Changing a nanobody against a DUF4258 domain-containing protein

The target is a DUF4258 domain-containing protein from Chloroflexota.

Target sequence: MSANLVITDHARQRMARRNVSKQQLSFILEHGEETHCAGARLVHLRRKDIPEPLRRVDKFARLEGVTVVLSSDSPTVMTVWRNRRHGLRRIRDKPRYSC

Starting nanobody, numbered sequentially along the chain: QVQLVEYGGGSVQAGGYLRLSCVASGSTSSIGAMGWYRQAPGKERELVASIYSYGGARYADSVKGRFTISRDNAKNTVYLQMNSLKPEDTAVYYCAARRRARREFAYWGQGTQVTVSS

Folding the sequences together gives this model.
């Protein structure tokens, strides 16, 4: 079952391009680490955030490094980023994400 | 600000069936996992079953194969189908929920009594 989320058209297009289903989006939002940055909430999924039994399940394991951007004042999904392993370092180095 | 209300508790004979439901209200978009705990007199509260917002379920060993948890996110409701009930299942059953991105269950219902007679 998917969580009740408000997803913008932009976010839907990004999810489709990055092959992130609504179920997978809910997974990231449930387990990921939220940070507040530049007037938005960012939820980033690290490997350690994935429950150990599910780390062996490809559908969820491959979500490591995905970031969901939420509106600061509502449960509205504004966009989604997908980063590879090397991309995690690039995210930490970008000033707008190092809040 | 989430409120949880349990329904469906009661008395039944061993081998019987009950279905519990729990309706969440308030800031329900912030809810992640939901589940059921139970507490028998003189014992610690224990997890019975939980279900993530995306559908994955977990069960205590003592209820696997007999109980089924399910969830209707549109209705903000979680269900526990309890089959093949035993006197050992007698307890107060509590609905529980947690916020997204949190590990601990922070919201609790008042509990509903389940009594299984021999």
């Amino acid at each position: 079952m998917s969580a009740n989320l408000v997803i913008t058209d932009h976010a839907r297009q990004r999810m489709a391009r990055r092959n992130v289903s609504k179920q997978q989006l809910s997974f990231i939002l449930e387990h990921g680490e939220e940070t507040h940055c530049a007037g938005a909430r960012l939820v980033h999924l690290r490997r350690k955030d994935i429950p150990e039994p599910l780390r062996r399940v490809d559908k969820f394991a491959r979500l490591e490094g995905v970031t969901v951007v939420l509106s600061s004042d509502s449960p509205t999904v504004m966009t989604v980023w997908r980063n590879r392993r090397h991309g995690l370092r690039r995210i930490r180095d970008k000033p707008r994400y190092s809040c | 600000q989430v409120q949880l209300v349990e329904y469906g508790g009661g008395s039944v004979q061993a081998g019987g069936y009950l279905r519990l439901s729990c309706v969440a209200s308030g800031s329900t978009s912030s809810i992640g996992a939901m589940g059921w705990y139970r507490q028998a007199p003189g014992k610690e509260r224990e997890l019975v079953a939980s279900i993530y917002s995306y559908g994955g379920a977990r069960y205590a060993d003592s209820v696997k194969g007999r109980f089924t948890i399910s969830r209707d996110n549109a209705k903000n409701t979680v269900y526990l189908q309890m089959n093949s009930l035993k006197p050992e299942d007698t307890a107060v059953y509590y609905c529980a929920a947690r916020r997204r991105a949190r590990r601990e269950f922070a919201y609790w219902g008042q509990g509903t009594q389940v009594t299984v007679s021999s």

All structures and binding outcomes here are computed predictions, and none has been tested by experiment.

The first trial is p.Gly32Tyr, in the binder's CDR1, where the glycine only grazes target Glu30. Is predicted binding diminished in this variant? Yes, it is diminished, so the starting design remains the parent sequence, the best so far and the base for the next change. The variant cannot be placed reliably on the target. A large ring probably needs more room than this position offers.

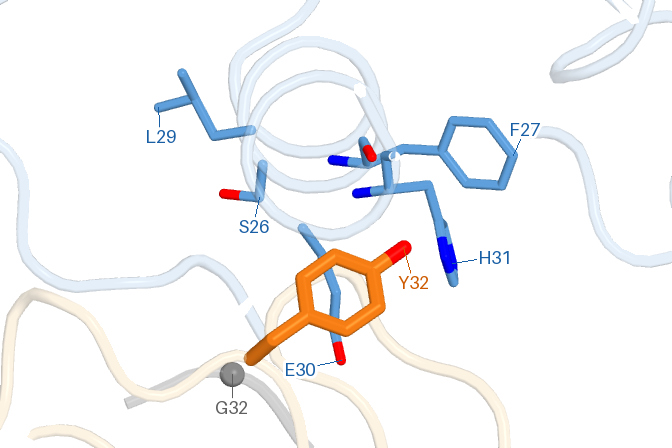
The binder's p.Gly32Tyr is overlaid on the parent's pose, with the old residue in gray, the new one in orange, and target Ser26, Phe27, Leu29, Glu30 and His31 in blue. Each close-up shows one of several predicted models, with close polar atoms joined by dashes; the discussion ignores those that don't recur across predictions.

Binder Arg58, in CDR2, has no lasting contact with the target. If I need a binder predicted to be at least as good as the parent sequence, does p.Arg58Asn clear that bar? No, it falls short and is set aside. Its position on the target becomes uncertain, which the contacts do not explain.

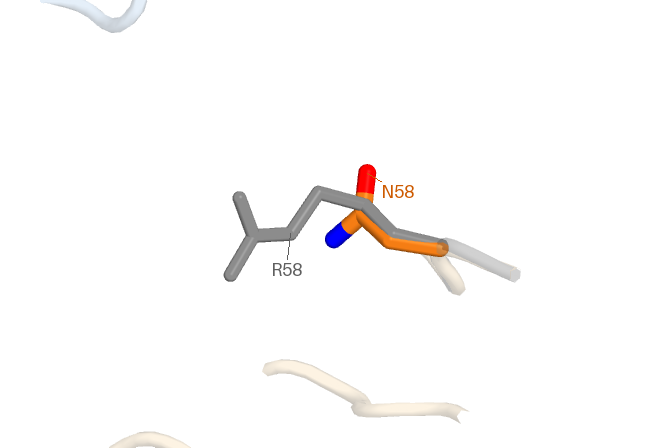
The p.Arg58Asn change is overlaid on the parent's pose, with no target residue near enough to draw.

Suppose p.Gly55Tyr were present, replacing a CDR2 glycine that makes no consistent target contact. Would the nanobody be predicted to become a poorer binder? Yes, a poorer one, and the change is dropped. No dependable binding arrangement emerges. Glycine allows backbone angles that other residues resist, and the loop may need that freedom here.

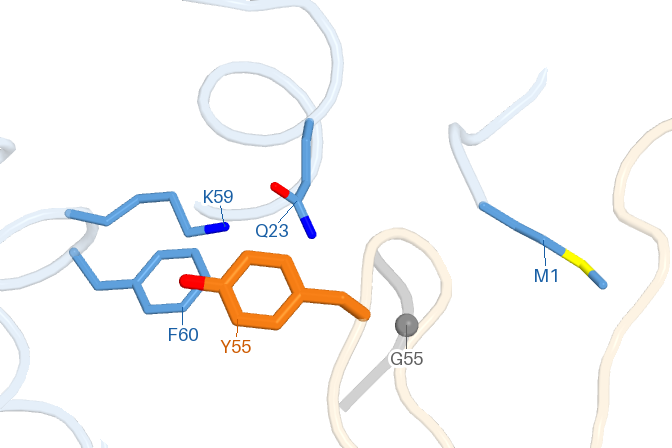
The p.Gly55Tyr change is overlaid on the parent's pose, near target Met1, Gln23, Lys59 and Phe60.

Binder Ala33, in CDR1, hydrogen bonds through its backbone to Glu30, on a target helix. Is modelled binding diminished by p.Ala33His? Yes, so the alanine stays. The model no longer settles on a placement. Histidine has the same backbone groups to offer, so the likely difficulty is fitting its ring this close to the target.

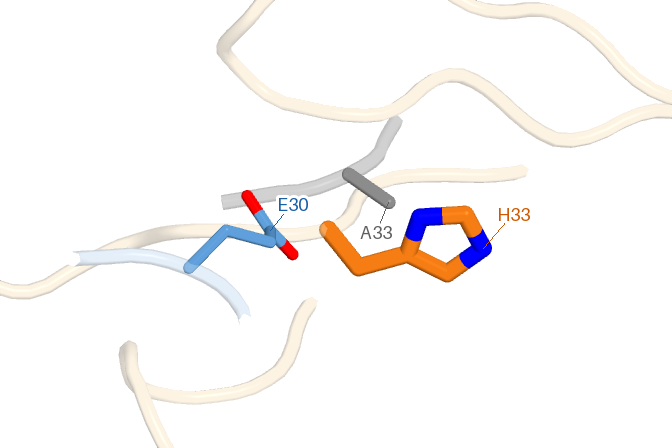
The p.Ala33His change is shown with target Glu30.

Binder Ser29, also in CDR1, rests against Pro75 in a target loop. Does p.Ser29Pro at least equal the parent sequence in predicted binding? No, it falls short and is not kept. How this variant sits on the target is unclear. Proline restricts the backbone and removes its amide hydrogen, which may disturb the shape of CDR1.

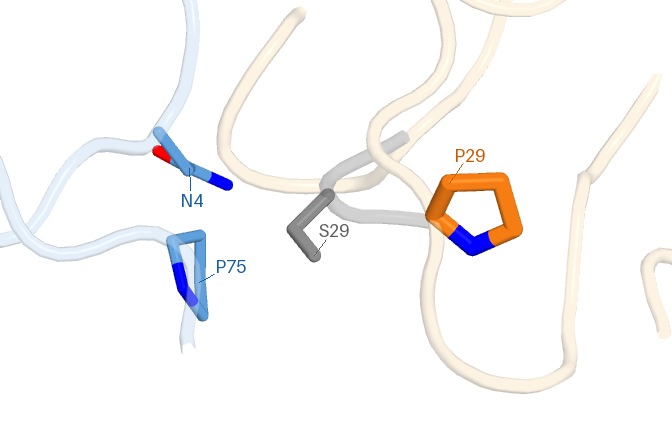
The p.Ser29Pro change is overlaid on the parent's pose, beside target Asn4 and Pro75.

Binder Tyr54, in CDR2, lies against target Ser26, Phe27, Glu30, His31, Leu54 and Phe60. It also hydrogen bonds to His31 and, through its backbone, to Gln23. Would p.Tyr54Met make this a poorer binder in the predictions? Yes, a much poorer one, with no trustworthy placement, and tyrosine is retained. Methionine is hydrophobic, but it probably cannot replace a broad, flat ring tipped with a hydroxyl in this partly aromatic, partly polar site.

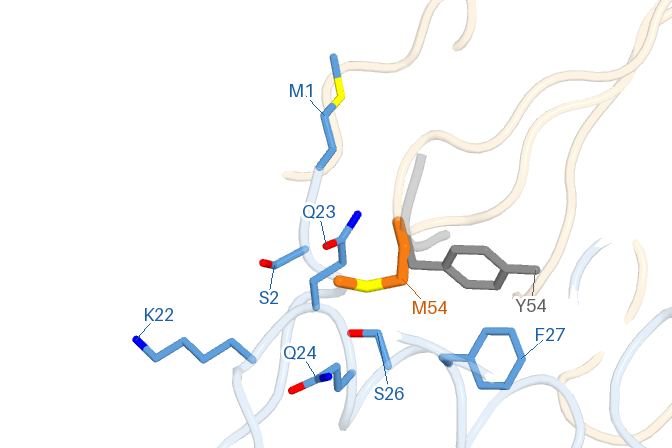
The p.Tyr54Met change is overlaid on the parent's pose, among target residues including Gln23, Ser26 and Phe27.

Binder Arg98, in CDR3, forms a salt bridge with target Glu30. Is predicted binding diminished in the p.Arg98Gly variant? Yes, greatly, and the parent sequence stands. The complex is no longer well defined. Losing the positive partner of Glu30 is the likeliest cause, though glycine may also loosen the loop.

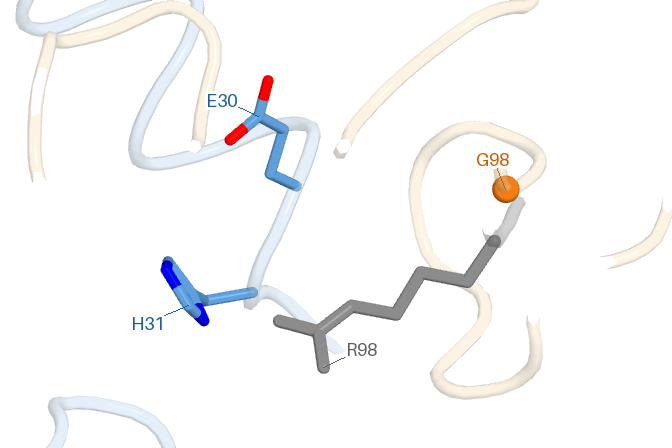
The p.Arg98Gly change is shown with target Glu30 and His31.

The next trial is p.Gly56Val, at a CDR2 glycine with no regular target contact. Does it clear the bar set by the parent sequence's predicted binding? Yes, and surpasses it by a wide margin, becoming the new parent sequence. Val56 meets target Phe60, and binder Arg100 trades its side-on contact with target Leu29 for a hydrogen bond to that residue's backbone. Binder Ser29 leaves target Pro75, and binder Asn73 leaves target Ala3. Valine plausibly extends the hydrophobic patch around binder Tyr54, and it may also stiffen the loop.

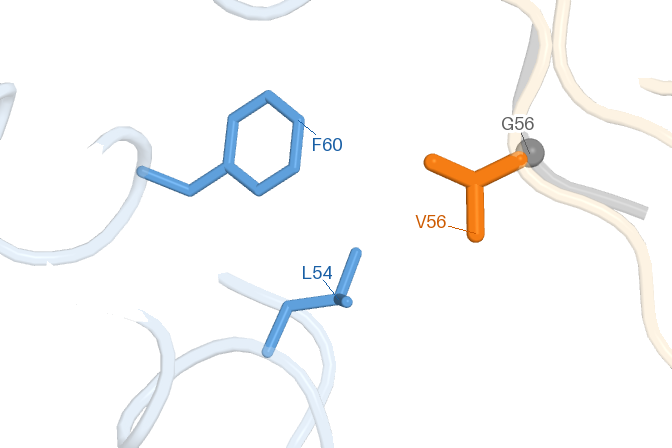
The p.Gly56Val change is shown with target Leu54 and Phe60.

Binder Ser53, in CDR2, hydrogen bonds to target Glu30 through both its side chain and its backbone. Suppose p.Ser53Tyr were present: would we expect a poorer binder? Yes, a far poorer one, so the change is discarded. The prediction finds no convincing fit. Tyrosine carries its hydroxyl much farther from the backbone, and its ring probably crowds a spot that suits a small residue.

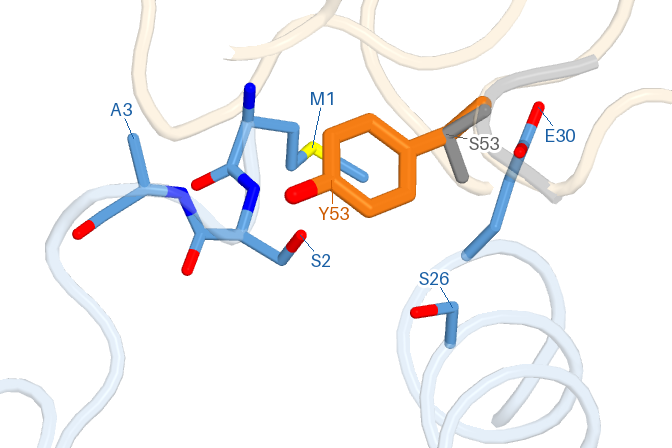
The p.Ser53Tyr change is overlaid on the parent's pose, near target Met1, Ser2, Ala3, Ser26 and Glu30.

Another trial returns to binder Tyr54, which nestles among target Phe27, His31, Leu54, Phe60 and their neighbors. Is computed binding diminished by p.Tyr54Arg? Yes, sharply, and tyrosine stays. Again the binder has no reliable placement. Arginine can donate hydrogen bonds and methionine offers hydrophobic bulk, yet neither suffices, which suggests that the site depends on the aromatic ring, perhaps together with its hydroxyl.

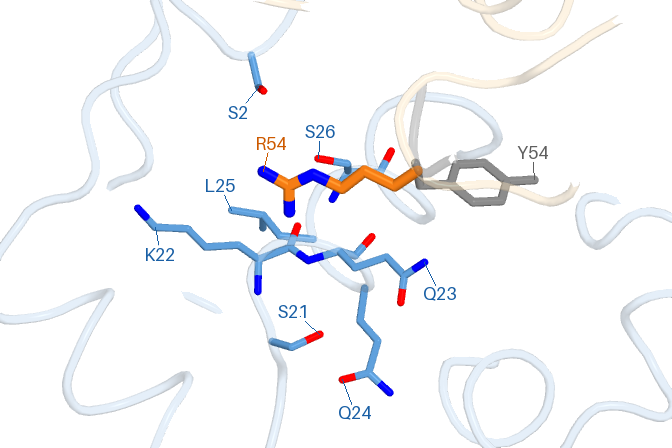
The p.Tyr54Arg change is overlaid on the parent's pose, near target residues including Lys22, Gln23 and Ser26.

In the current parent sequence, binder Ser29 just brushes target Met1. If I need predicted binding to be at least as good, will p.Ser29Gly do? Yes, it roughly matches the parent sequence, though without a gain it is not carried forward. Gly29 lightly touches target Met1 and Ser2. The serine side chain seems to add little, so the earlier trouble with proline more likely came from its backbone constraints.

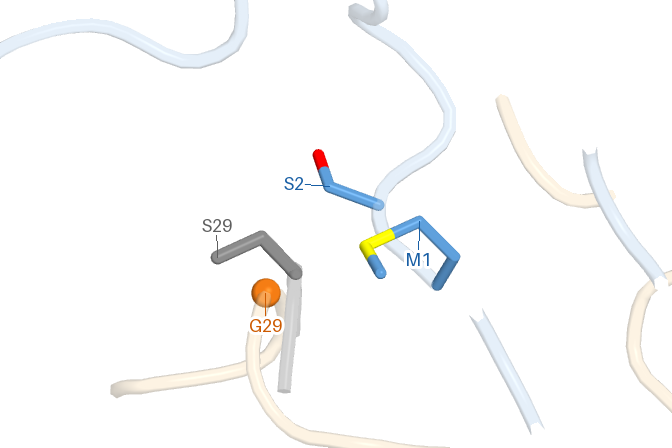
The p.Ser29Gly change is shown with target Met1 and Ser2.

Binder Arg100, in CDR3, hydrogen bonds to the backbone of target Leu29, leans on Glu30 and lies near the like charge of Arg41. With p.Arg100Phe, would the modelled binder become poorer? No, it becomes a better one, and this variant is now the parent sequence. The binder shifts on the target, and Phe100 lies against Leu29 and Glu30. Binder Tyr54 adds contact with target Gln23, while the framework's Asn73 gains hydrogen bonds with target Asn4 and the backbone of Ser2. A nonpolar ring probably suits Leu29 and relieves repulsion from Arg41, although the shift may contribute too.

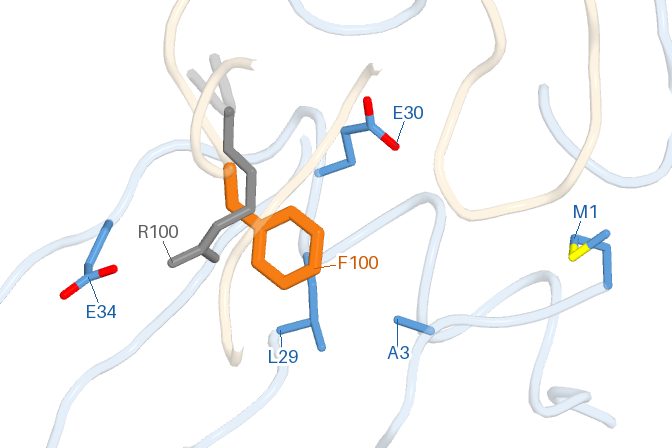
The p.Arg100Phe change is shown with target Met1, Ala3, Leu29, Glu30 and Glu34.

The following trial, p.Phe100Tyr, adds a hydroxyl to the binder ring that covers target Leu29 and Glu30. Is predicted binding diminished? Yes, so phenylalanine is kept. Tyr100 touches the same target residues, but binder Asn73 loses its hydrogen bond to the backbone of target Ser2. The hydroxyl finds no evident partner, and may be costly to bury or may nudge the binder aside.

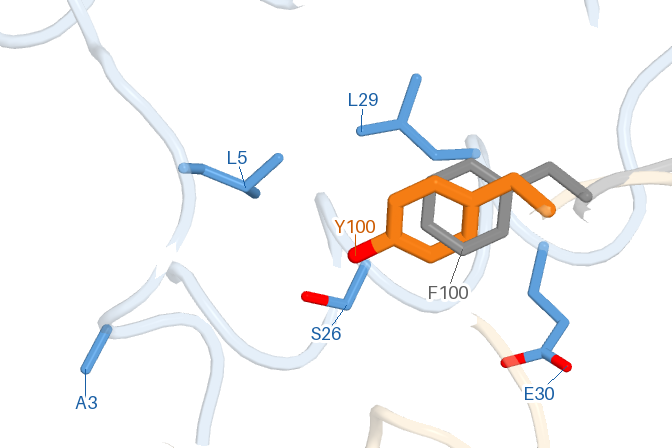
The p.Phe100Tyr change is shown with target Ala3, Leu5, Ser26, Leu29 and Glu30.

Binder Gly32 still makes only glancing contact with target Glu30. Does p.Gly32Ala meet the parent sequence's standard of predicted binding? No, it falls far short and is left behind. Ala32 touches Glu30 just as lightly, while binder Val56 loses contact with target Phe60. These contacts hardly explain so large a drop. Since tyrosine also fared worse, the position may need glycine's backbone freedom or its lack of a side chain.

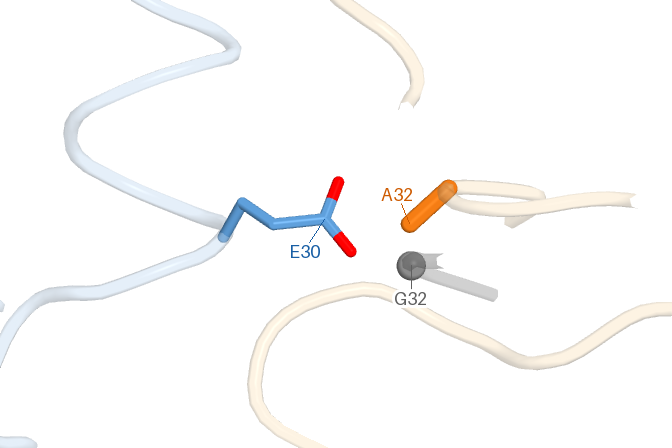
The p.Gly32Ala change is shown with target Glu30.

Binder Ala101, in CDR3, shares a backbone-to-backbone hydrogen bond with target Glu30. Suppose p.Ala101Arg were present: would the prediction be for a poorer binder? No, for a better one, which takes over as the parent sequence. Arg101 reaches the target's strands, forming a salt bridge with Glu34. It lies along Leu29, Glu30, Glu34 and Val43, and hydrogen bonds to the backbone of Leu29. Binder Ser30 now meets target Pro75, and binder Phe100 meets target Ser26. These gains apparently outweigh the nearness of target Arg41 and the loss of hydrogen bonds to Glu30 from binder positions 33, 53 and 101.

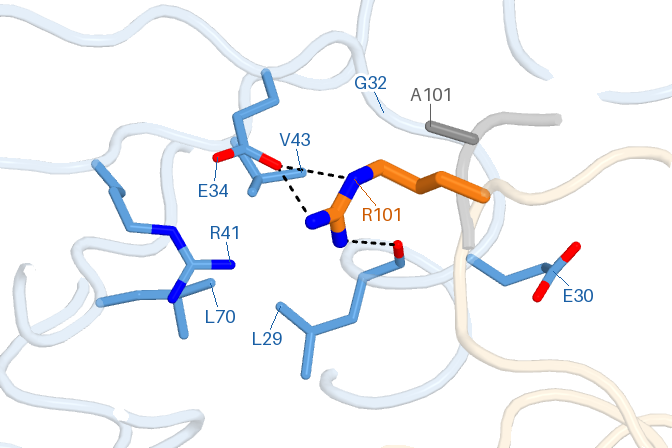
The p.Ala101Arg change is shown with target residues including Leu29, Glu30, Glu34, Arg41 and Val43.

Binder Tyr52, in CDR2, sits against target Glu30 and His31. Is binding expected to be diminished in the p.Tyr52His variant? Yes, and the change is not adopted. His52 reaches Glu30 but not His31. Binder Tyr54 also loses contact with target Leu54, and binder Ser30 with target Pro75. The smaller ring probably covers less of the helix and gives its neighbors less support.

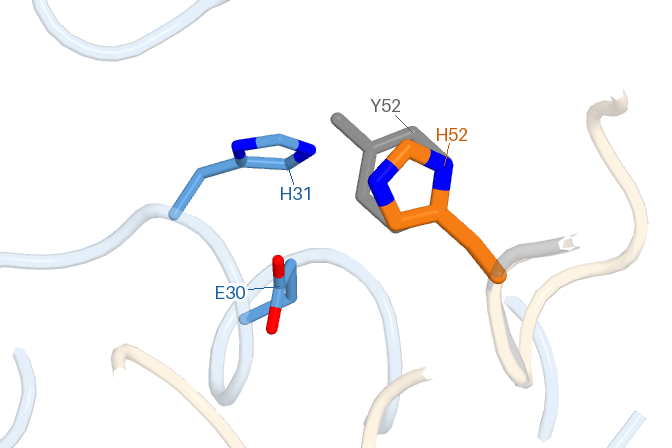
The p.Tyr52His change is shown with target Glu30 and His31.

Binder Arg101 pairs with target Glu34, bonds to the backbone of Leu29 and runs past Glu30 and Val43, close to Arg41. Is p.Arg101Leu predicted to be at least as good a binder as the parent sequence? No, it falls well short, and arginine remains. Leu101 touches Glu34 and Val43 but makes neither the salt bridge nor the hydrogen bond. Binder Ala33 regains its backbone bond to target Glu30, and binder Asn73 touches target Ala3. Arginine's advantage over both leucine and alanine thus seems to lie in its reach and charged tip.

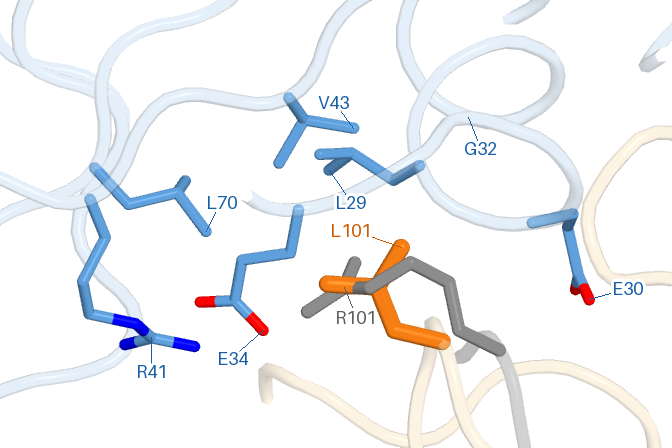
The p.Arg101Leu change is shown with target residues including Leu29, Glu34, Arg41 and Val43.

The best design overall carries p.Gly56Val, p.Arg100Phe and p.Ala101Arg. It is predicted to bind far better than the starting nanobody, with a confidently modelled interface.

Final sequence: QVQLVEYGGGSVQAGGYLRLSCVASGSTSSIGAMGWYRQAPGKERELVASIYSYGVARYADSVKGRFTISRDNAKNTVYLQMNSLKPEDTAVYYCAARRFRRREFAYWGQGTQVTVSS

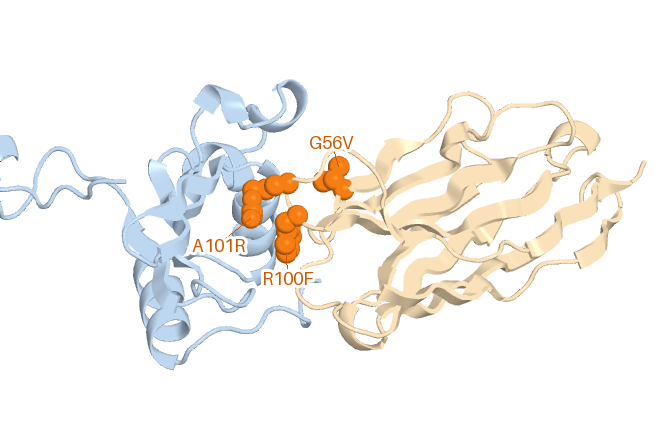
The whole final complex shows the target in pale blue and the binder in pale orange, with side chains that differ from the start as orange spheres.

What, then, does this target want from a binder? The predictions favor one built around the target's helical stretch from Gln23 to His31. In the binder's CDR2, they favor tyrosine at 54, against target Phe27, His31, Leu54 and Phe60, and another at 52, over target Glu30 and His31. Valine is preferred to glycine at binder position 56, although its contact with target Phe60 is not a steady feature of the final model.

In CDR3, they favor arginines at 98 and 101, paired with target Glu30 and Glu34 respectively, and phenylalanine at 100, against target Leu5, Ser26, Leu29 and Glu30. Positive charge appears most useful where it has an acidic partner. At the edge of the interface, binder Asn73 and Asn76 hydrogen bond to the target's N-terminal loop and binder Ser30 touches target Pro75, though none of the three was varied.

The predictions argue against replacing binder Gly32, even with alanine, and against large rings at binder positions 33, 53 and 55. They also disfavor proline at 29, asparagine at 58, histidine at 52, methionine or arginine at 54, an added hydroxyl at 100, and giving up the arginine at 98 or 101.